Scientist: Which surface does this nanobody cover on its target, a halobacterial output domain-containing protein from Haloarchaeobius?

Target: MHEDEHTESKATVQRQFDFEGIDPSMAVVQTLAEATEQPPLQVETLFDYIDPDALDTLLRSSGHGDFEPVTSVVFSIEERTVTVGCDGFVVVAGP

Starting nanobody: QVQLVESGGGLVQPRGSLRLSCAASGFGVVIFSVSWYRQAPGKEREMVSTIKLYSRKINYSDSVKGRFTISRDNAKNTVYLHMNSLKPEDTAVYYCNADTIDDDPWGQGTQVTVSS

Colleague: It covers helices bearing Met26, Val29 and Phe47, and the loop around Pro40. Numbering runs sequentially along each chain, without an antibody scheme. All structures and outcomes here are computed predictions, and real binding may differ.

Scientist: In CDR1, Phe27 packs on target Gln38 and Pro39; in CDR2, Tyr54 packs on target Met26, Val29 and Phe47. Does F27N with Y54L raise, lower or preserve binding?

Colleague: It raises predicted binding and becomes the template, our best design so far. Asn27 keeps those loop contacts and hydrogen-bonds to the target's Glu37 backbone, while Leu54 trades Val29 for Val43. An amide may suit the exposed loop, and leucine the hydrophobic patch, but their contributions aren't separable.

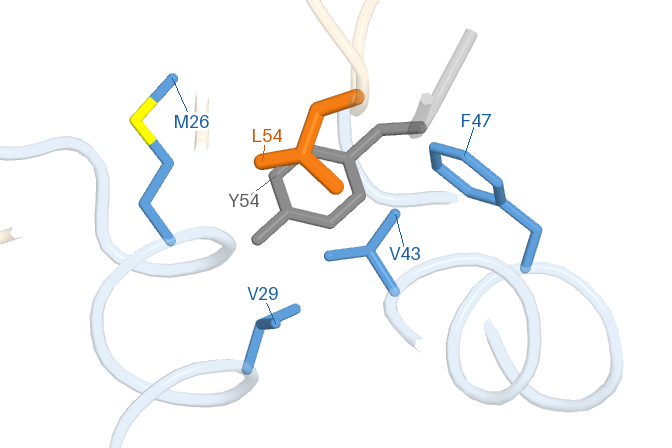
Y54L beside target Met26, Val29, Val43 and Phe47, with the old side chain gray, the new one orange and target residues blue. Only one of the repeated predictions is pictured each time, with dashes for its possible hydrogen bonds; a bond that most other predictions lack is treated as absent in the text.

Scientist: CDR1's Gly26 only grazes target Pro40. Would you expect G26Q to destabilise the complex?

Colleague: Yes, it is likely much less stable, with no reliable pose. Perhaps CDR1 needs a backbone shape that glycine adopts most easily.

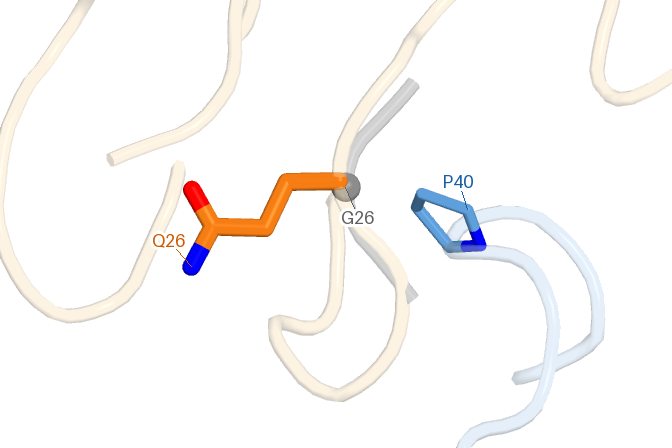
G26Q near target Pro40.

Scientist: In CDR1, Phe32 rests on target Met26, and Ser33 has no lasting contact. Does F32W with S33G outperform the template?

Colleague: No, it is predicted to underperform. Trp32 reaches target Ile22 as well as Met26, and Gly33 stays out of contact, so the contacts don't explain the decline.

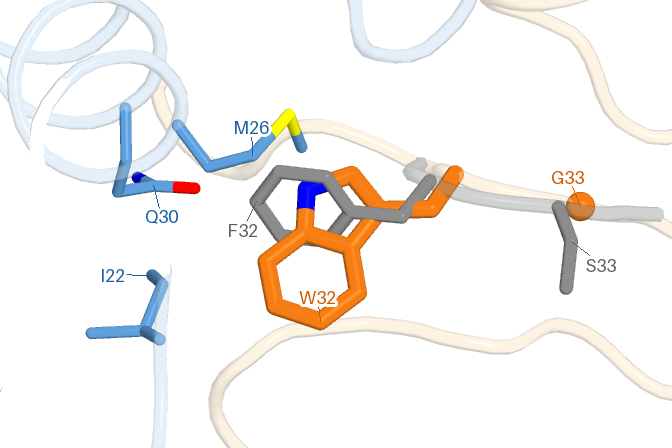
F32W and S33G with target Ile22, Met26 and Gln30.

Scientist: The backbone of CDR1's Gly28 hydrogen-bonds to target Gln30 and the Gln38 backbone. After G28W, how well does the nanobody bind?

Colleague: Probably far less well; no convincing arrangement emerges. Such a close backbone approach presumably leaves no room for an indole ring.

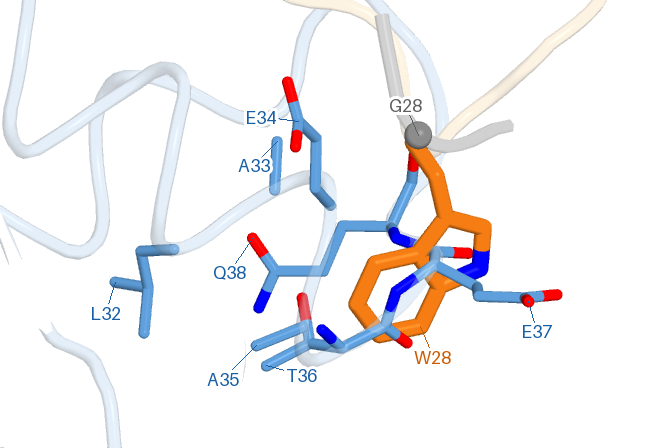
G28W overlaid on the template's pose, near target Ala33, Glu34, Glu37 and Gln38.

Scientist: I only have budget for improvements. Gly26 skims target Pro40, and Asn27 bonds to the Glu37 backbone while packing along Glu37 to Pro39. Does G26M with N27D qualify?

Colleague: It doesn't; predicted binding drops sharply and the pose is uncertain. Losing glycine may suffice, but aspartate also lacks asparagine's side-chain hydrogen-bond donor and brings negative charge near Glu37.

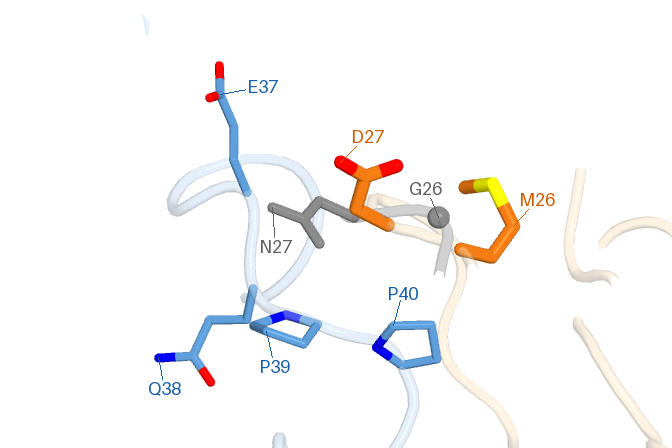
G26M and N27D beside target Glu37 to Pro40.

Scientist: CDR1's Val30 packs on target Val29, Gln30 and Val43, its backbone bonding to Gln30, and Phe32 lies on Met26. What does V30L with F32W do to binding?

Colleague: It raises predicted binding, giving a new template. Leu30 keeps the backbone bond, Val29 and Val43, and now reaches target Ala33, Gln38 and Leu46, plausibly filling the pocket better. Trp32 stays on Met26. Elsewhere, binder Asp102 gains a salt bridge with target Arg15, and binder Asn74 loses a bond to the Leu41 backbone. Neither substitution can take sole credit.

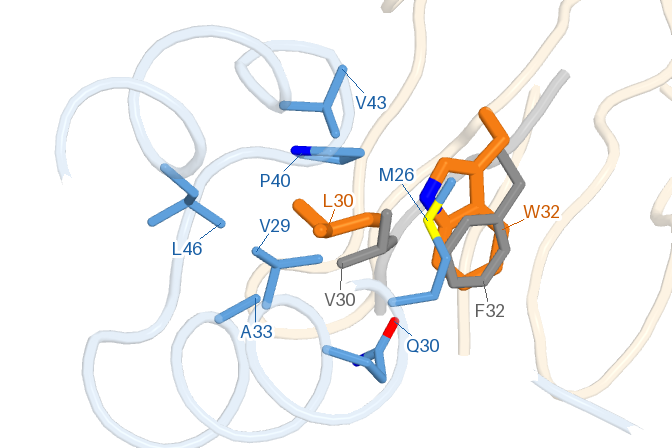
V30L and F32W among target Met26, Val29, Ala33, Val43 and Leu46.

Scientist: Gly26 brushes target Pro40, and CDR2's Leu53 packs on target Leu41. Would G26D with L53I destabilise the complex?

Colleague: Yes, probably severely, leaving no dependable pose. That fits a need for glycine at 26, though isoleucine may contribute.

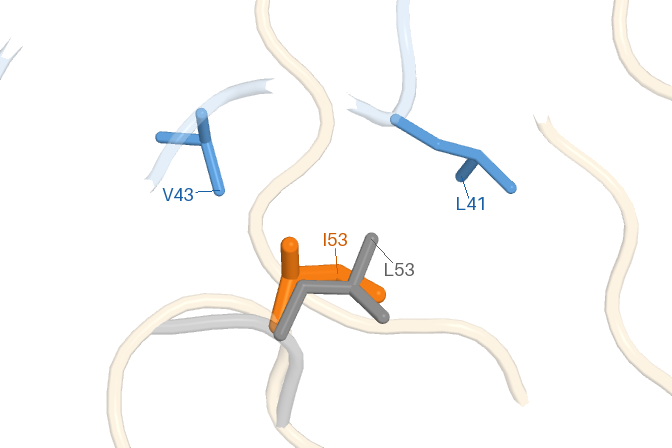
L53I overlaid on the template's pose, beside target Leu41 and Val43.

Scientist: Asn27 bonds to the target's Glu37 backbone and touches Gln38; Leu54 now lies against target Glu44 and Phe47. Does N27D with L54I beat the template?

Colleague: No, it falls far behind in the prediction, without a credible pose. Aspartate could be repelled by Glu37, or isoleucine's branch near the backbone could fit poorly.

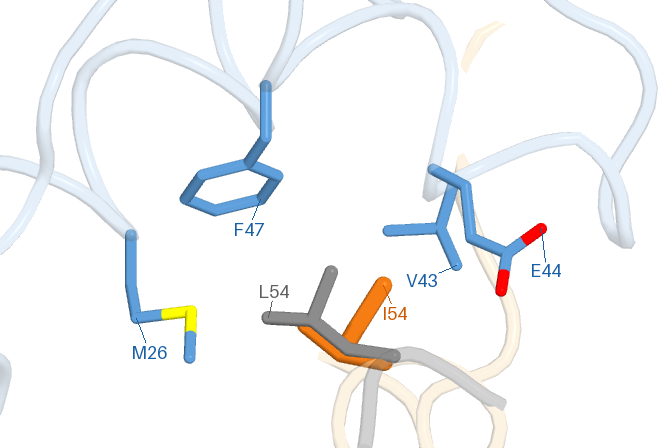
L54I overlaid on the template's pose, near target Met26, Val43, Glu44 and Phe47.

Scientist: Leu30 sits among target Val29, Ala33, Gln38, Val43 and Leu46. How is binding after L30Y?

Colleague: Probably weaker. Tyr30 keeps Val29, Val43 and the backbone bond to Gln30 but loses Ala33, Gln38 and Leu46. Binder Trp32 and Leu54 gain contacts, while binder Ile101 leaves Ile22 and the Arg15 salt bridge disappears. The ring seems too bulky to seat as leucine does.

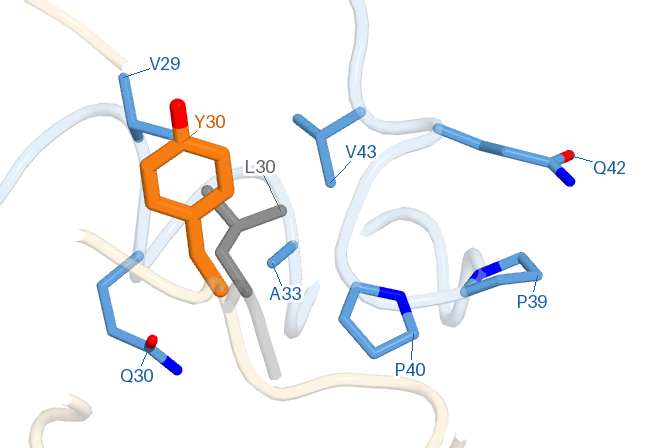
L30Y among target Val29, Gln30, Ala33 and Val43.

Scientist: CDR2's Arg56 forms a salt bridge with target Glu44. Is R56E worth my budget?

Colleague: It isn't; modelled binding plummets, with no trustworthy placement. The charge reversal likely turns attraction to Glu44 into repulsion.

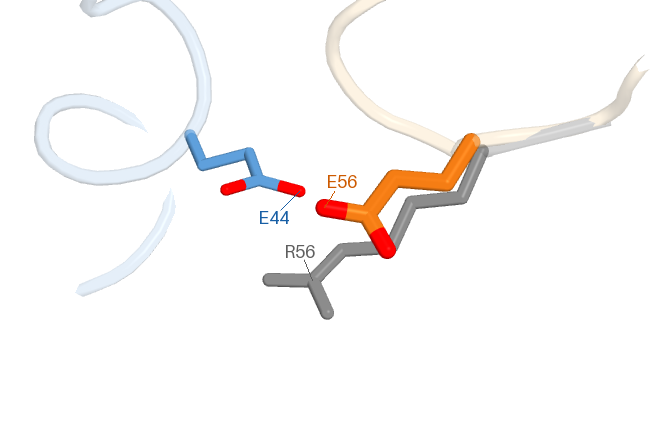
R56E overlaid on the template's pose, beside target Glu44.

Scientist: Leu53 touches target Leu41, and CDR3's Asp102 pairs with target Arg15. Does L53I with D102E raise, lower or preserve binding?

Colleague: It lowers predicted binding. Ile53 still touches Leu41, but Glu102 has no stable partner, and binder Ile101 slips off target Ile22. The longer acid may misplace its charge, though isoleucine's share is unknown.

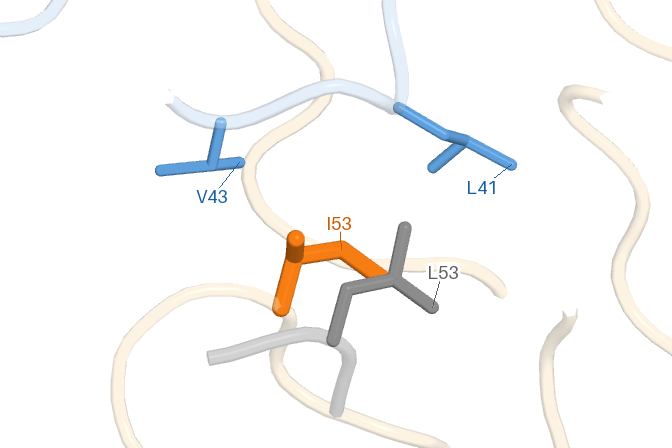
L53I beside target Leu41 and Val43.

Scientist: Asn27 bonds to the target's Glu37 backbone, and Leu30 reaches into the pocket lined by Ala33 and Leu46. Would restoring the starting residues, N27F with L30V, destabilise the complex?

Colleague: Yes, it is likely greatly destabilised. Phe27 packs on Glu37 and Pro39 without the hydrogen bond, Val30 loses Ala33, Gln38 and Leu46, and the Arg15 salt bridge goes. This supports Asn27 and Leu30 as a pair, without ranking them.

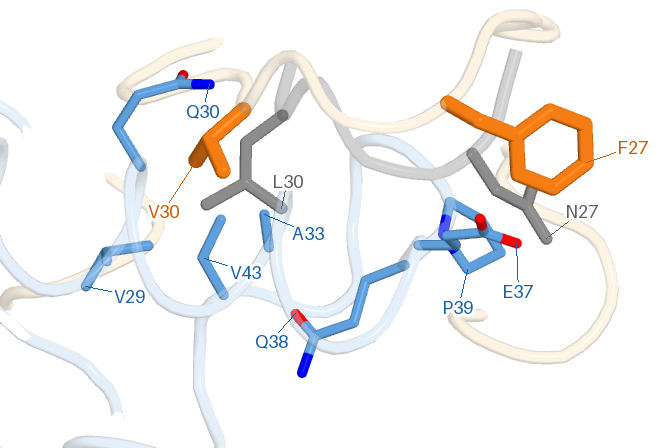
N27F and L30V with target Val29, Ala33, Glu37, Pro39 and Val43.

Scientist: Binder Ser33 makes no steady contact. Does S33G alone outperform the template?

Colleague: Yes, it is predicted to, and becomes the template. Gly33 has no steady contact either, and binder Asn74 loses a bond to target Gln42, so contacts don't explain the gain. Trp32 and Gly33 fared worse together when position 30 was valine, suggesting that their effect depends on their neighbours.

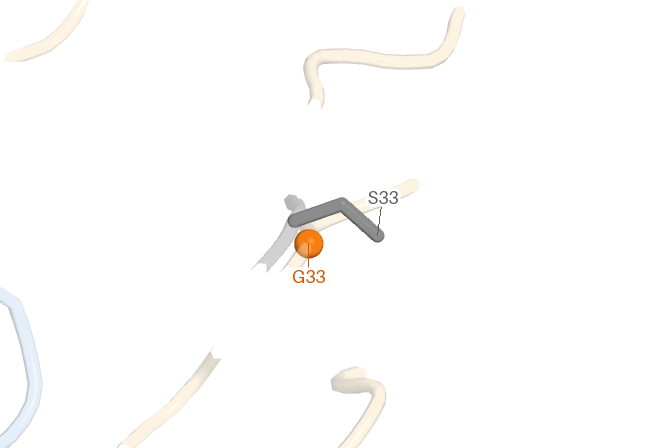
S33G, with no target residue close enough to draw.

Scientist: Leu30 occupies its pocket beside target Val29 and Val43, and CDR3's Ile101 packs on target Phe17, Ile22 and Gln30. After L30N with I101P, how well does it bind?

Colleague: Probably much less well, and the pose is unresolved. Asparagine would bury a polar group among hydrophobic residues, and proline could bend CDR3 away from its patch; either might be responsible.

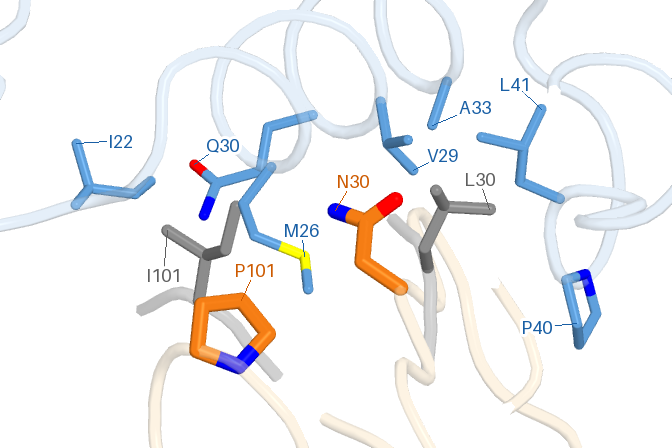
L30N and I101P with target Ile22, Val29, Gln30 and Ala33.

Scientist: Gly28 bonds through its backbone to target Gln30 and Gln38, and Leu54 contacts target Glu44 and Phe47. Does G28K with L54D qualify as an improvement?

Colleague: It doesn't; expected binding falls steeply, with no settled pose. Lysine may crowd the target as tryptophan presumably does, while aspartate would face an acid and an aromatic ring.

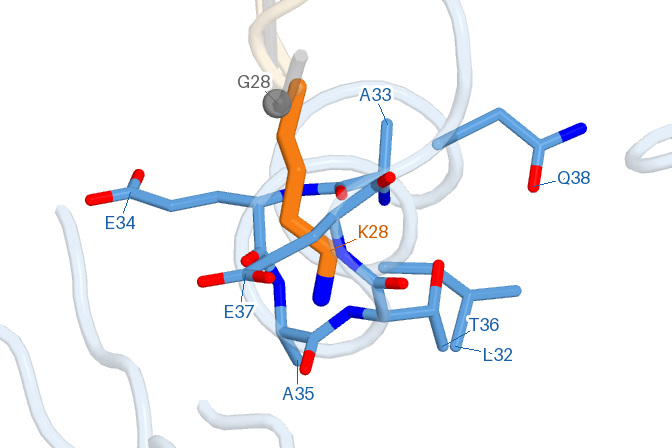
G28K overlaid on the template's pose, near target Ala33, Glu34, Glu37 and Gln38.

Scientist: Binder Val29 lightly touches target Gln30, Gln38 and Pro40, next to Leu30 in its hydrophobic pocket. What does V29L with L30R do to binding?

Colleague: It greatly lowers predicted binding, and no clear pose results. Burying arginine's charge is a plausible cause, although Leu29 is never tested alone.

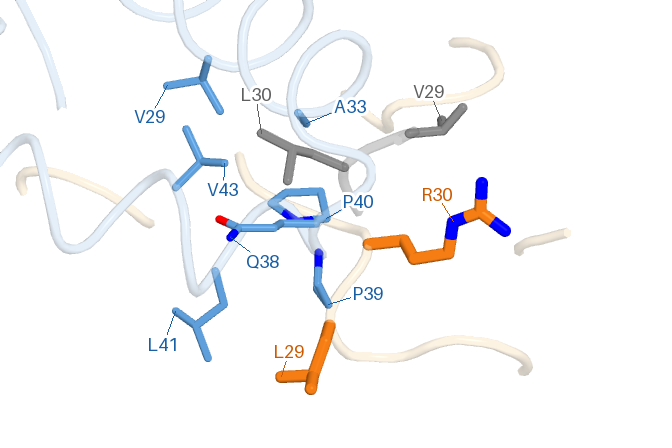
V29L and L30R with target Val29, Ala33, Gln38, Pro40 and Val43.

Scientist: Which design is best overall?

Colleague: The one carrying F27N, V30L, F32W, S33G and Y54L. It is predicted to bind far better than the start, with moderate confidence in the interface.

Final nanobody: QVQLVESGGGLVQPRGSLRLSCAASGNGVLIWGVSWYRQAPGKEREMVSTIKLLSRKINYSDSVKGRFTISRDNAKNTVYLHMNSLKPEDTAVYYCNADTIDDDPWGQGTQVTVSS

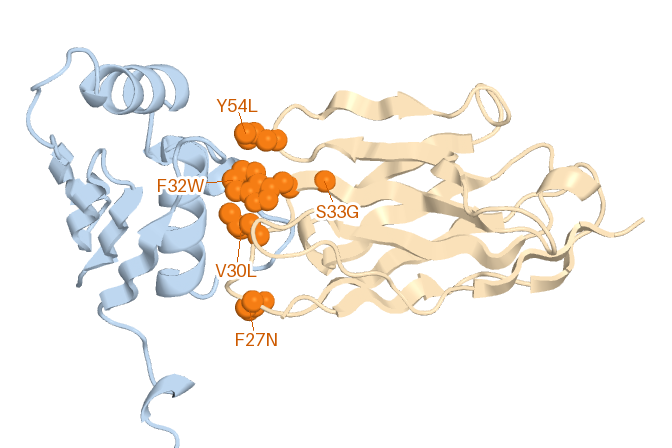
The final complex, with the target pale blue, the binder pale orange and side chains that differ from the start as orange spheres.

Scientist: So what does this target want from a binder?

Colleague: The predictions favor a CDR1 that hugs the target's loop: glycines at 26 and 28, Asn27 bonding to the Glu37 backbone, and Ile31 pairing backbones with Pro40. Leucine at 30 fits the hydrophobic pocket, while Trp32, here followed by Gly33, covers target Met26, Val29, Val43 and Phe47.

Around that core, they favor hydrophobic side chains, with binder Leu53 on Leu41, Leu54 on Phe47 and Ile101 on Phe17 and Ile22. Charges should be complementary: binder Arg56 and framework Arg72 meet Glu44, and Asp102 meets Arg15.

They argue against side chains at 26 or 28, a ring at 30 and an acid at 56. From paired substitutions only, they also disfavor acids at 27 or 54, polar or charged residues at 30, proline at 101 and a longer acid at 102.